Scientist: The target is a cytosine deaminase from Alistipes, possibly just one domain of it.

Target sequence: MSFSVPHRRIASNLFWSPAGIVRHPLVEIDSRGRVLSVVSCPDPDRLPFVEFRSGLFVPDFPVGFRAAFAALPADTPLSESLPAVITPGRGIPVLISGLDYAVLRLLPSARIEKV

Starting minibinder: NKKILSEKELKIVKKLSKFIEKKIEKMSIEELKAFKEIFEKMLASGMKSYRIHELKDKVIMKLERKKAEEKAQ

Here is the predicted structure of the unmutated complex.
């Protein structure tokens, strides 16, 4: 089935990929949550139609994301723990907030949300 | 979602950013809580800004670190 589907533009703090972290990401996703593009955009306040969501954007997090998030080791940087958790092509987009962004460690206030 | 900040609003955000970045290391827990609330109110009032979200995140991170330091002492 083929329809024209609206997509979203999301600015957040970091974007996780196997190739590295994109800082100040502007992420375009389709209605199913698949990433159409990601670029670094340090000043998105001049752009219309952008959602501002805090956190680290993770494009393929497990569907049972609350349980997977609770199982992440609190003292391990996400750069080390996320590769074992990511399900390429089979996951969902999430935002993990409450991070120390310099070292990617969870703070006590850390939370996860579906995009 | 459609609103772009005015030039006046952008100047305010830039001044806040400079102030926070200059002072944050010396701010008390009470000052950090106060700025967290200010930024939350700005966002709730419709001042949708990536920079304000970023400043809020910095204040929350510093607040959490200071609370942890107090607990450890």
């Amino acid at each position: 089935m083929s329809f024209s589907v609206p997509h979203r533009r999301i600015a957040s703090n970091l974007f996780w990929s196997p190739a590295g972290i994109v800082r100040h990401p502007l992420v375009e996703i389709d209605s199913r949550g698949r990433v159409l593009s990601v670029v670094s955009c340090p000043d998105p306040d001049r752009l219309p139609f952008v959602e501002f969501r805090s956190g680290l954007f993770v494009p393929d997090f497990p569907v049972g994301f609350r349980a997977a998030f609770a199982a992440l080791p609190a003292d391990t940087p996400l750069s080390e723990s996320l590769p074992a958790v990511i399900t390429p092509g089979r996951g969902i987009p999430v935002l993990i907030s409450g991070l120390d962004y310099a070292v990617l460690r969870l703070l006590p206030s850390a939370r996860i949300e579906k995009v | 979602n459609k609103k772009i900040l005015s030039e006046k609003e952008l100047k305010i955000v830039k001044k806040l950013s400079k102030f926070i970045e200059k002072k944050i290391e010396k701010m008390s827990i009470e000052e950090l809580k106060a700025f967290k609330e200010i930024f939350e109110k700005m966002l709730a009032s419709g001042m949708k800004s990536y920079r304000i979200h970023e400043l809020k995140d910095k204040v929350i991170m510093k607040l959490e670190r200071k609370k942890a330091e107090e607990k450890a002492q």

Where is the site?

Colleague: Mostly on target loops: S12 and N13, P42 to S54, L99 to Y101 and L107 to S109, with A11 and H24 on strands. All structures and effects on binding here are computed, not measured.

Scientist: Which binds more tightly, the starting design or H53I+E54K?

Colleague: The variant, by prediction, and it becomes the parent sequence. The start has no reliable placement. Now, from the binder's third helix, I53 rests against target F52, R53 and S54, while K54 hydrogen-bonds to target H24. Either substitution could be responsible.

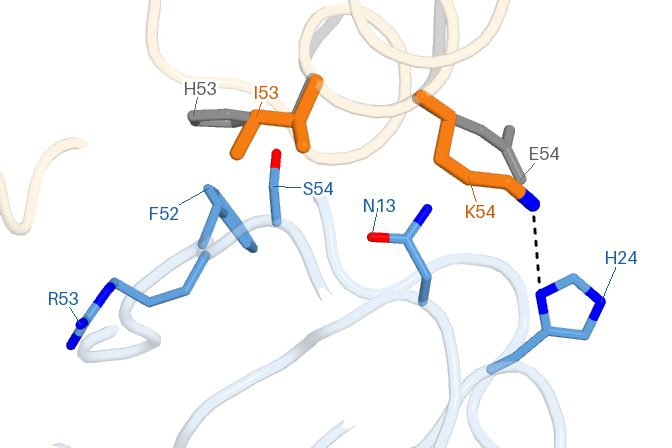
H53I+E54K near target H24 and F52, with old side chains gray, new ones orange and target residues blue. Here and below, any dashes link polar atoms that lie close in one sampled model; some don't hold up in repeat predictions, and the text doesn't count them.

Scientist: Does I4G+I53H make a weaker binder?

Colleague: No, predicted binding is about equivalent, so the parent stays. G4 gives up the loop's packing against target R46 to P48, but binder L5 gains a backbone hydrogen bond to target D45, and H53 bonds to target F52's backbone. These may compensate.

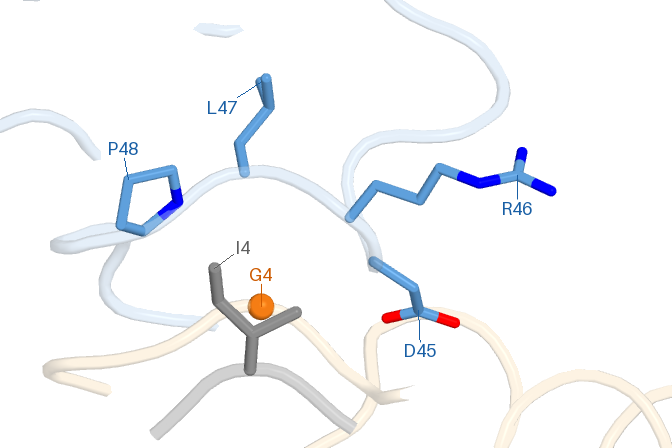
I4G beside target D45 to P48.

Scientist: Does L10Y+K54M+M61E improve binding?

Colleague: Yes, greatly in the predictions, and all three carry forward. In the first helix, Y10 keeps leucine's contacts with target D45 and R46 and adds a hydrogen bond to target D43. M54 trades the bond to target H24 for contact with target N13. E61 still lies against target D100 and L107, despite sharing D100's charge. Tyrosine's hydroxyl plausibly helps, but nothing isolates it.

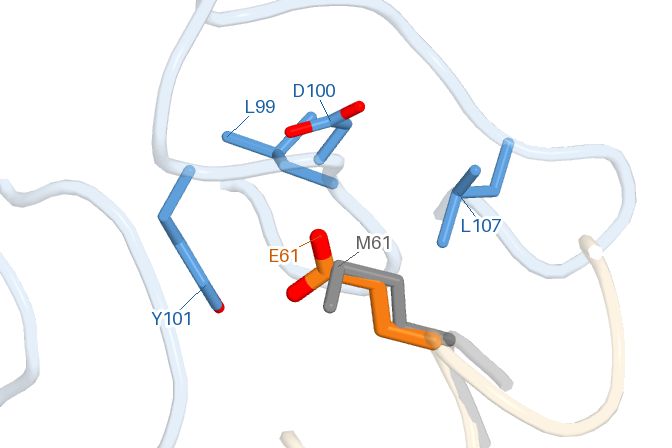
M61E near target D100 and L107.

Scientist: Does Y10W+K48I+I53L weaken the interaction?

Colleague: Yes, it is predicted to, and the parent stays. W10 retains only target D45, losing the bond to D43, which suggests tyrosine fits this polar loop better. L53 still meets target F52, and binder position 48 is peripheral either way.

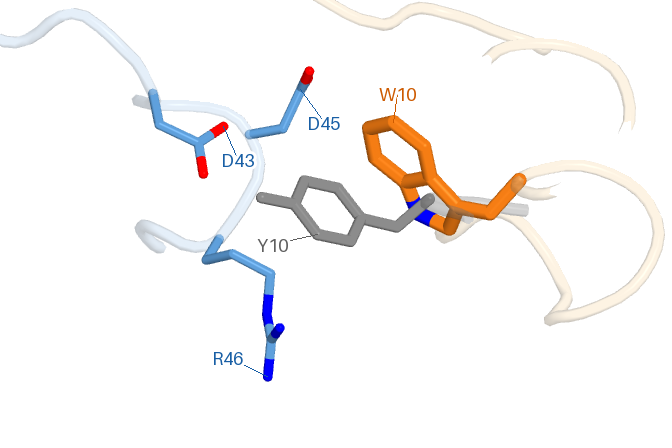
Y10W beside target D43, D45 and R46.

Scientist: Gain, loss or no change from E7D+E64K?

Colleague: A large predicted loss. D7 forms a salt bridge with target R46, but K64 loses glutamate's hydrogen bond to target S109 and its packing on L107. Binder D57 and E61 also lose contacts, so that end of the third helix seems to loosen.

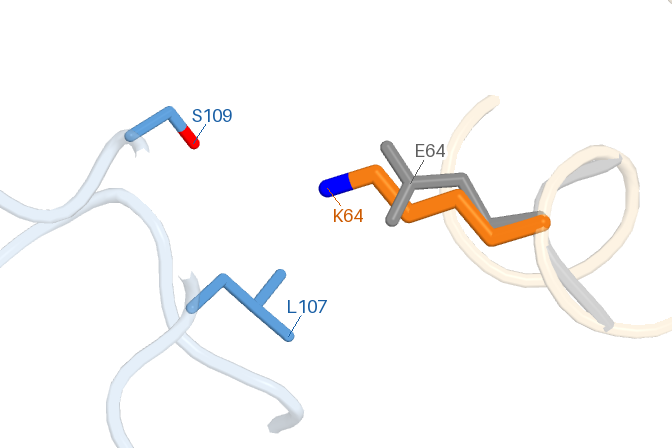
E64K near target L107 and S109, with the old binder laid onto the new pose.

Scientist: How does I4Y+Y50H+D57I stack up against the parent sequence?

Colleague: Far behind in predicted binding, with no dependable pose. Binder Y50 normally nestles among target A11, S12, P44 and F52, hydrogen-bonding to H24 and the S12 backbone. Binder D57 bonds to target N13 and S54, which isoleucine's side chain cannot do. Either loss could matter, as could extra bulk at binder position 4.

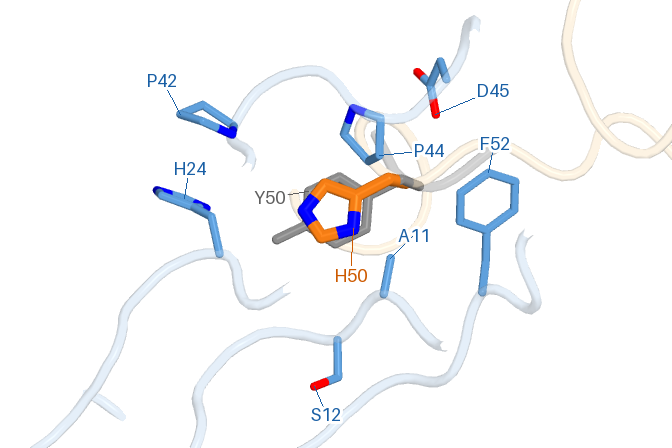
Y50H among target A11, S12, H24, P44 and F52.

Scientist: Which binds more tightly, the parent or M47L+R65K+K67E?

Colleague: The variant is predicted to, and it becomes the parent. K65 keeps arginine's salt bridge to target D100 and also packs against it, while binder E64 gains a bond to target S109's backbone. Binder positions 47 and 67 make no lasting target contact, so their part is unexplained.

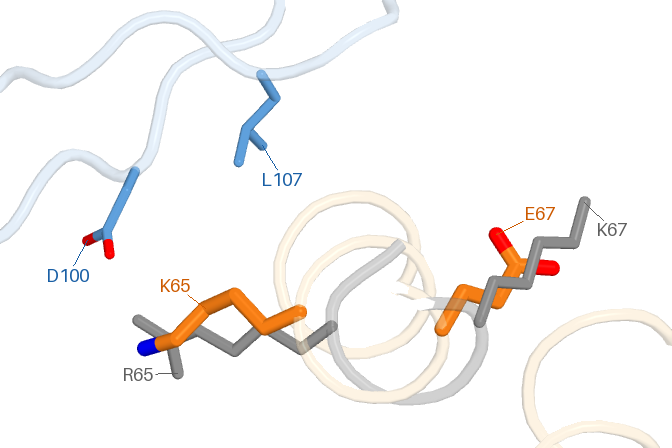
R65K+K67E with target D100 and L107.

Scientist: Is Y10A+M54E a weaker binder?

Colleague: Much weaker, the predictions say, and its placement becomes uncertain. Alanine is too short to replace tyrosine against target D43, D45 and R46. Glutamate puts a charge where methionine lay against target S12 and N13. Both may contribute.

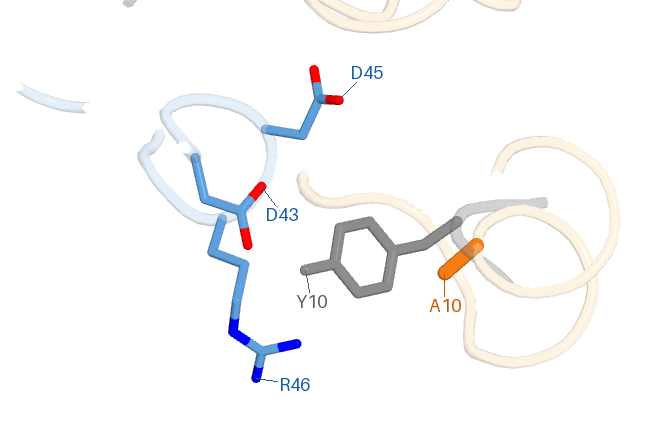
Y10A beside target D43, D45 and R46.

Scientist: Does E7L+I53E improve on the parent?

Colleague: No, predicted binding declines sharply, and no pose is convincing. Binder E7 only grazed target R46, whereas I53 covered target F52 and S54. Burying a carboxylate against that aromatic ring seems the likelier cost.

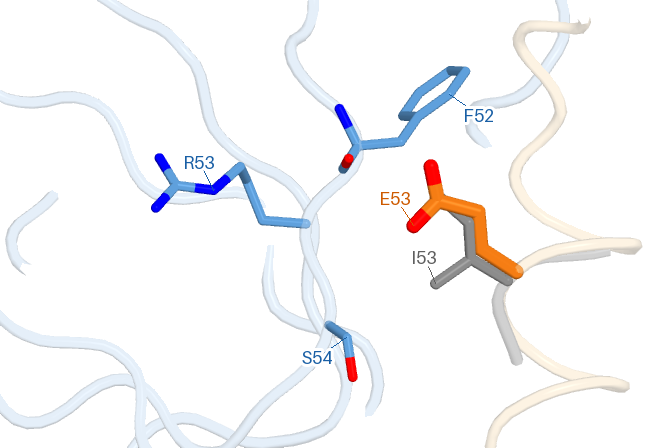
I53E near target F52 to S54, with the variant laid onto the earlier pose.

Scientist: Does E7R+K65I weaken the interaction?

Colleague: Yes, in the model. R7, like glutamate, hardly reaches target R46. Uncharged I65 loses the salt bridge to target D100, and binder R51 loses a backbone bond to target D45. I infer that a positive charge at binder position 65 is useful.

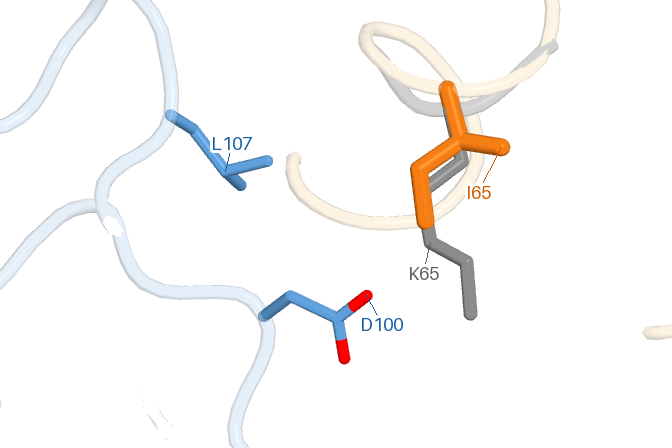
K65I near target D100 and L107.

Scientist: Gain, loss or no change from K48G+D57W?

Colleague: A large computed loss, without a settled pose. Binder K48 only brushed target F52, though glycine could loosen its loop. Tryptophan probably cannot fit where the small aspartate bonds to target N13 and S54 beside Y101.

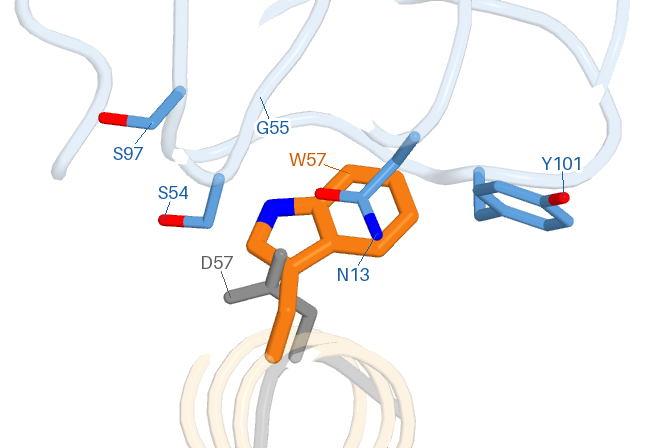
D57W among target N13, S54 and Y101.

Scientist: How does Y10S+Y50F stack up?

Colleague: Far behind the parent, as predicted binding goes. F50 keeps the ring's packing but, lacking a hydroxyl, loses the bonds to target S12 and H24. S10 loses the bond to target D43 and nearly all its packing. A new salt bridge from binder K14 to target D43 apparently cannot make up for this.

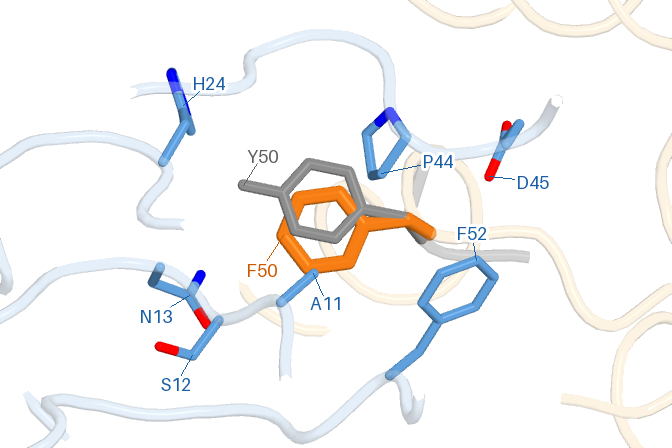
Y50F among target A11, S12, H24, P44 and F52.

Scientist: Which binds more tightly, Y50K+E64L or the parent?

Colleague: The parent, by a wide predicted margin, and the variant cannot be placed reliably. Lysine lacks the ring that filled the pocket by target P44 and F52. Leucine cannot reproduce glutamate's hydrogen bonds to target S109.

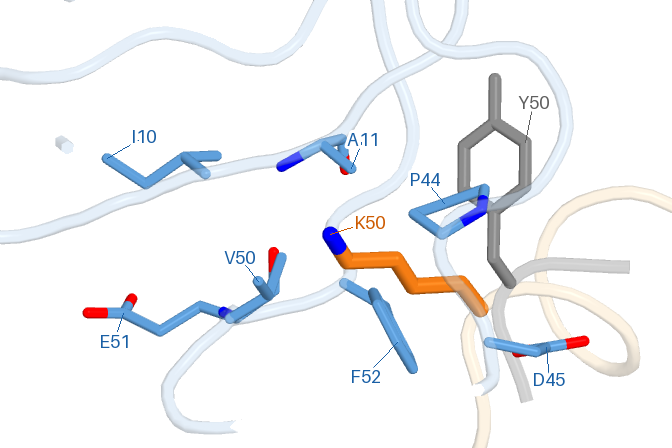
Y50K near target A11, P44 and F52, with the variant laid onto the earlier pose.

Scientist: Does K2L+D57P+I60V make a weaker binder?

Colleague: Yes, far weaker by prediction, with an unresolved pose. Proline removes the side chain that bonded to target N13 and S54, and may kink the third helix. Binder K2 had contacted target V50 and F52, while binder I60 only skimmed target S109.

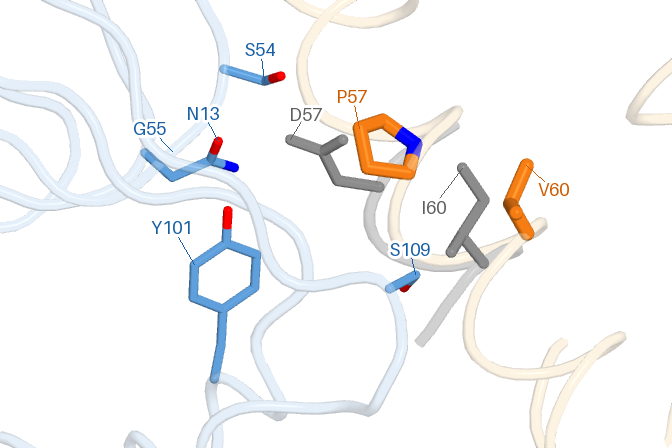
D57P+I60V with target N13, S54, Y101 and S109.

Scientist: Does Y50L+M54I improve binding?

Colleague: No, modelled binding falls steeply. L50 touches the same pocket residues as tyrosine but loses the bonds to target S12 and H24, suggesting that packing alone is insufficient. I54 also shifts from target S12 and N13 to H24, and binder K56 comes near the like-charged target R111.

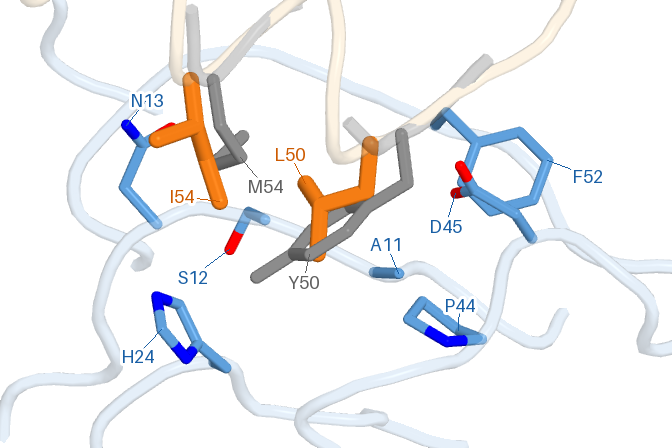
Y50L+M54I with target S12, N13, H24 and F52.

Scientist: Does Y10F+Y50F+D57P weaken the interaction?

Colleague: Severely, in the predictions, leaving no trustworthy pose. Both tyrosines lose their hydroxyls and proline replaces the aspartate, removing the groups that bonded to target D43, S12, H24, N13 and S54. This round cannot separate those costs from possible helix distortion.

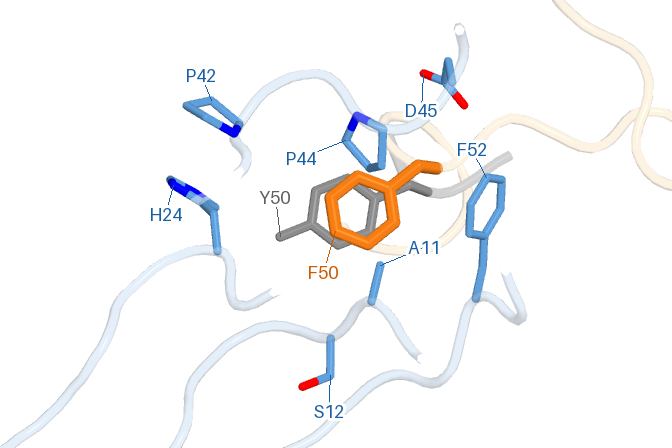
Y50F among target A11, S12, H24, P44 and F52.

Scientist: Gain, loss or no change from I4P+E69A?

Colleague: A predicted gain, giving a new parent sequence. P4 adds target L47 to isoleucine's contacts with R46 and P48, and binder N1 gains backbone hydrogen bonds with target F49 and V50. Proline may stiffen the loop in a useful shape. Binder position 69 has no steady contact, though an indirect effect is possible.

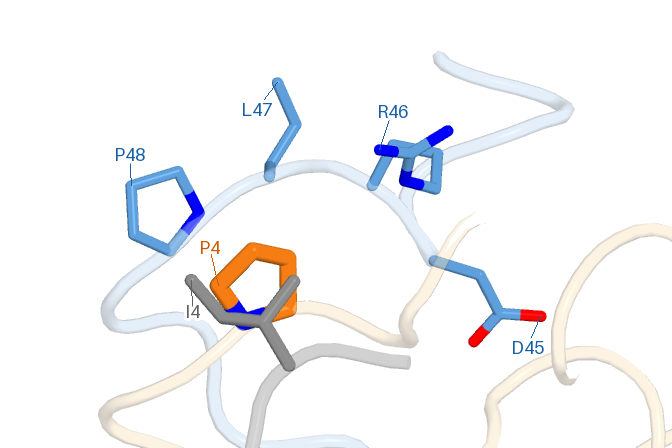
I4P beside target D45 to P48.

Scientist: How does I53L+D57F+E61A stack up?

Colleague: Far behind in predicted binding. F57 still touches target Y101 but loses the bonds to target N13 and S54. A61 removes the like-charge pairing with target D100, but also the packing on D100 and L107. L53 keeps isoleucine's contacts, so I suspect the other substitutions.

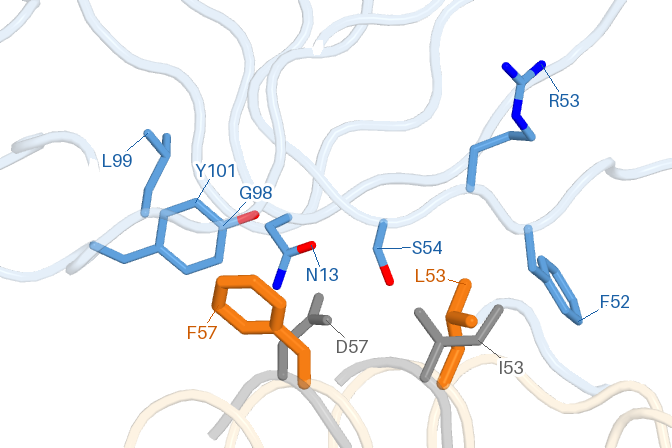
D57F+I53L with target N13, F52, S54 and Y101.

Scientist: Which binds more tightly, the parent or P4N+S49N+Y50R?

Colleague: The parent, by far in the predictions, and the variant has no credible placement. It replaces the proline against target R46 to P48, the serine bonded to target D45 and the pocket tyrosine. Charged arginine probably suits that largely nonpolar pocket poorly.

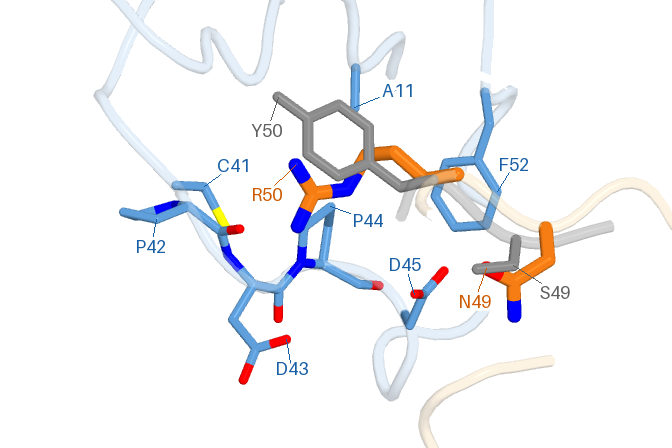
Y50R+S49N near target P44, D45 and F52, with the variant laid onto the earlier pose.

Scientist: So which design is best overall?

Colleague: The one from round 17, with a confidently modelled interface and far better predicted binding than the start. It carries I4P+L10Y+M47L+H53I+E54M+M61E+R65K+K67E+E69A.

Final sequence: NKKPLSEKEYKIVKKLSKFIEKKIEKMSIEELKAFKEIFEKMLASGLKSYRIIMLKDKVIEKLEKKEAAEKAQ

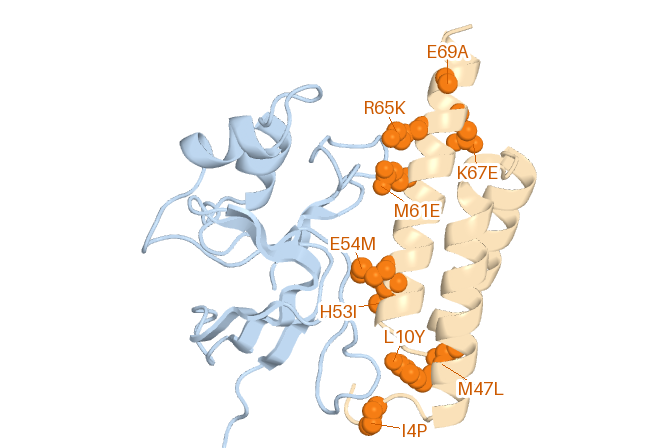
The final complex, target pale blue and binder pale orange, with side chains that differ from the start as orange spheres.

Scientist: What does this target want from a binder?

Colleague: The predictions favor side chains that both pack and hydrogen-bond, although every round combines substitutions, so individual roles are inferred. Binder Y50 fills the pocket and bonds to target S12 and H24, while binder Y10 bonds to target D43. Along the third helix, they favor a small polar D57 for target N13 and S54, E64 for target S109, and a positive residue at 65 for target D100. Uncharged I53 and M54 cover target F52 and N13, though histidine at 53 looks tolerable. At the binder's N-terminus, P4 rests on target R46 to P48, with backbone bonds on either side.

They disfavor replacing either tyrosine, putting bulky residues or proline at binder position 57, introducing acids at 53 or 54, and giving up the polar contacts at 64 or 65.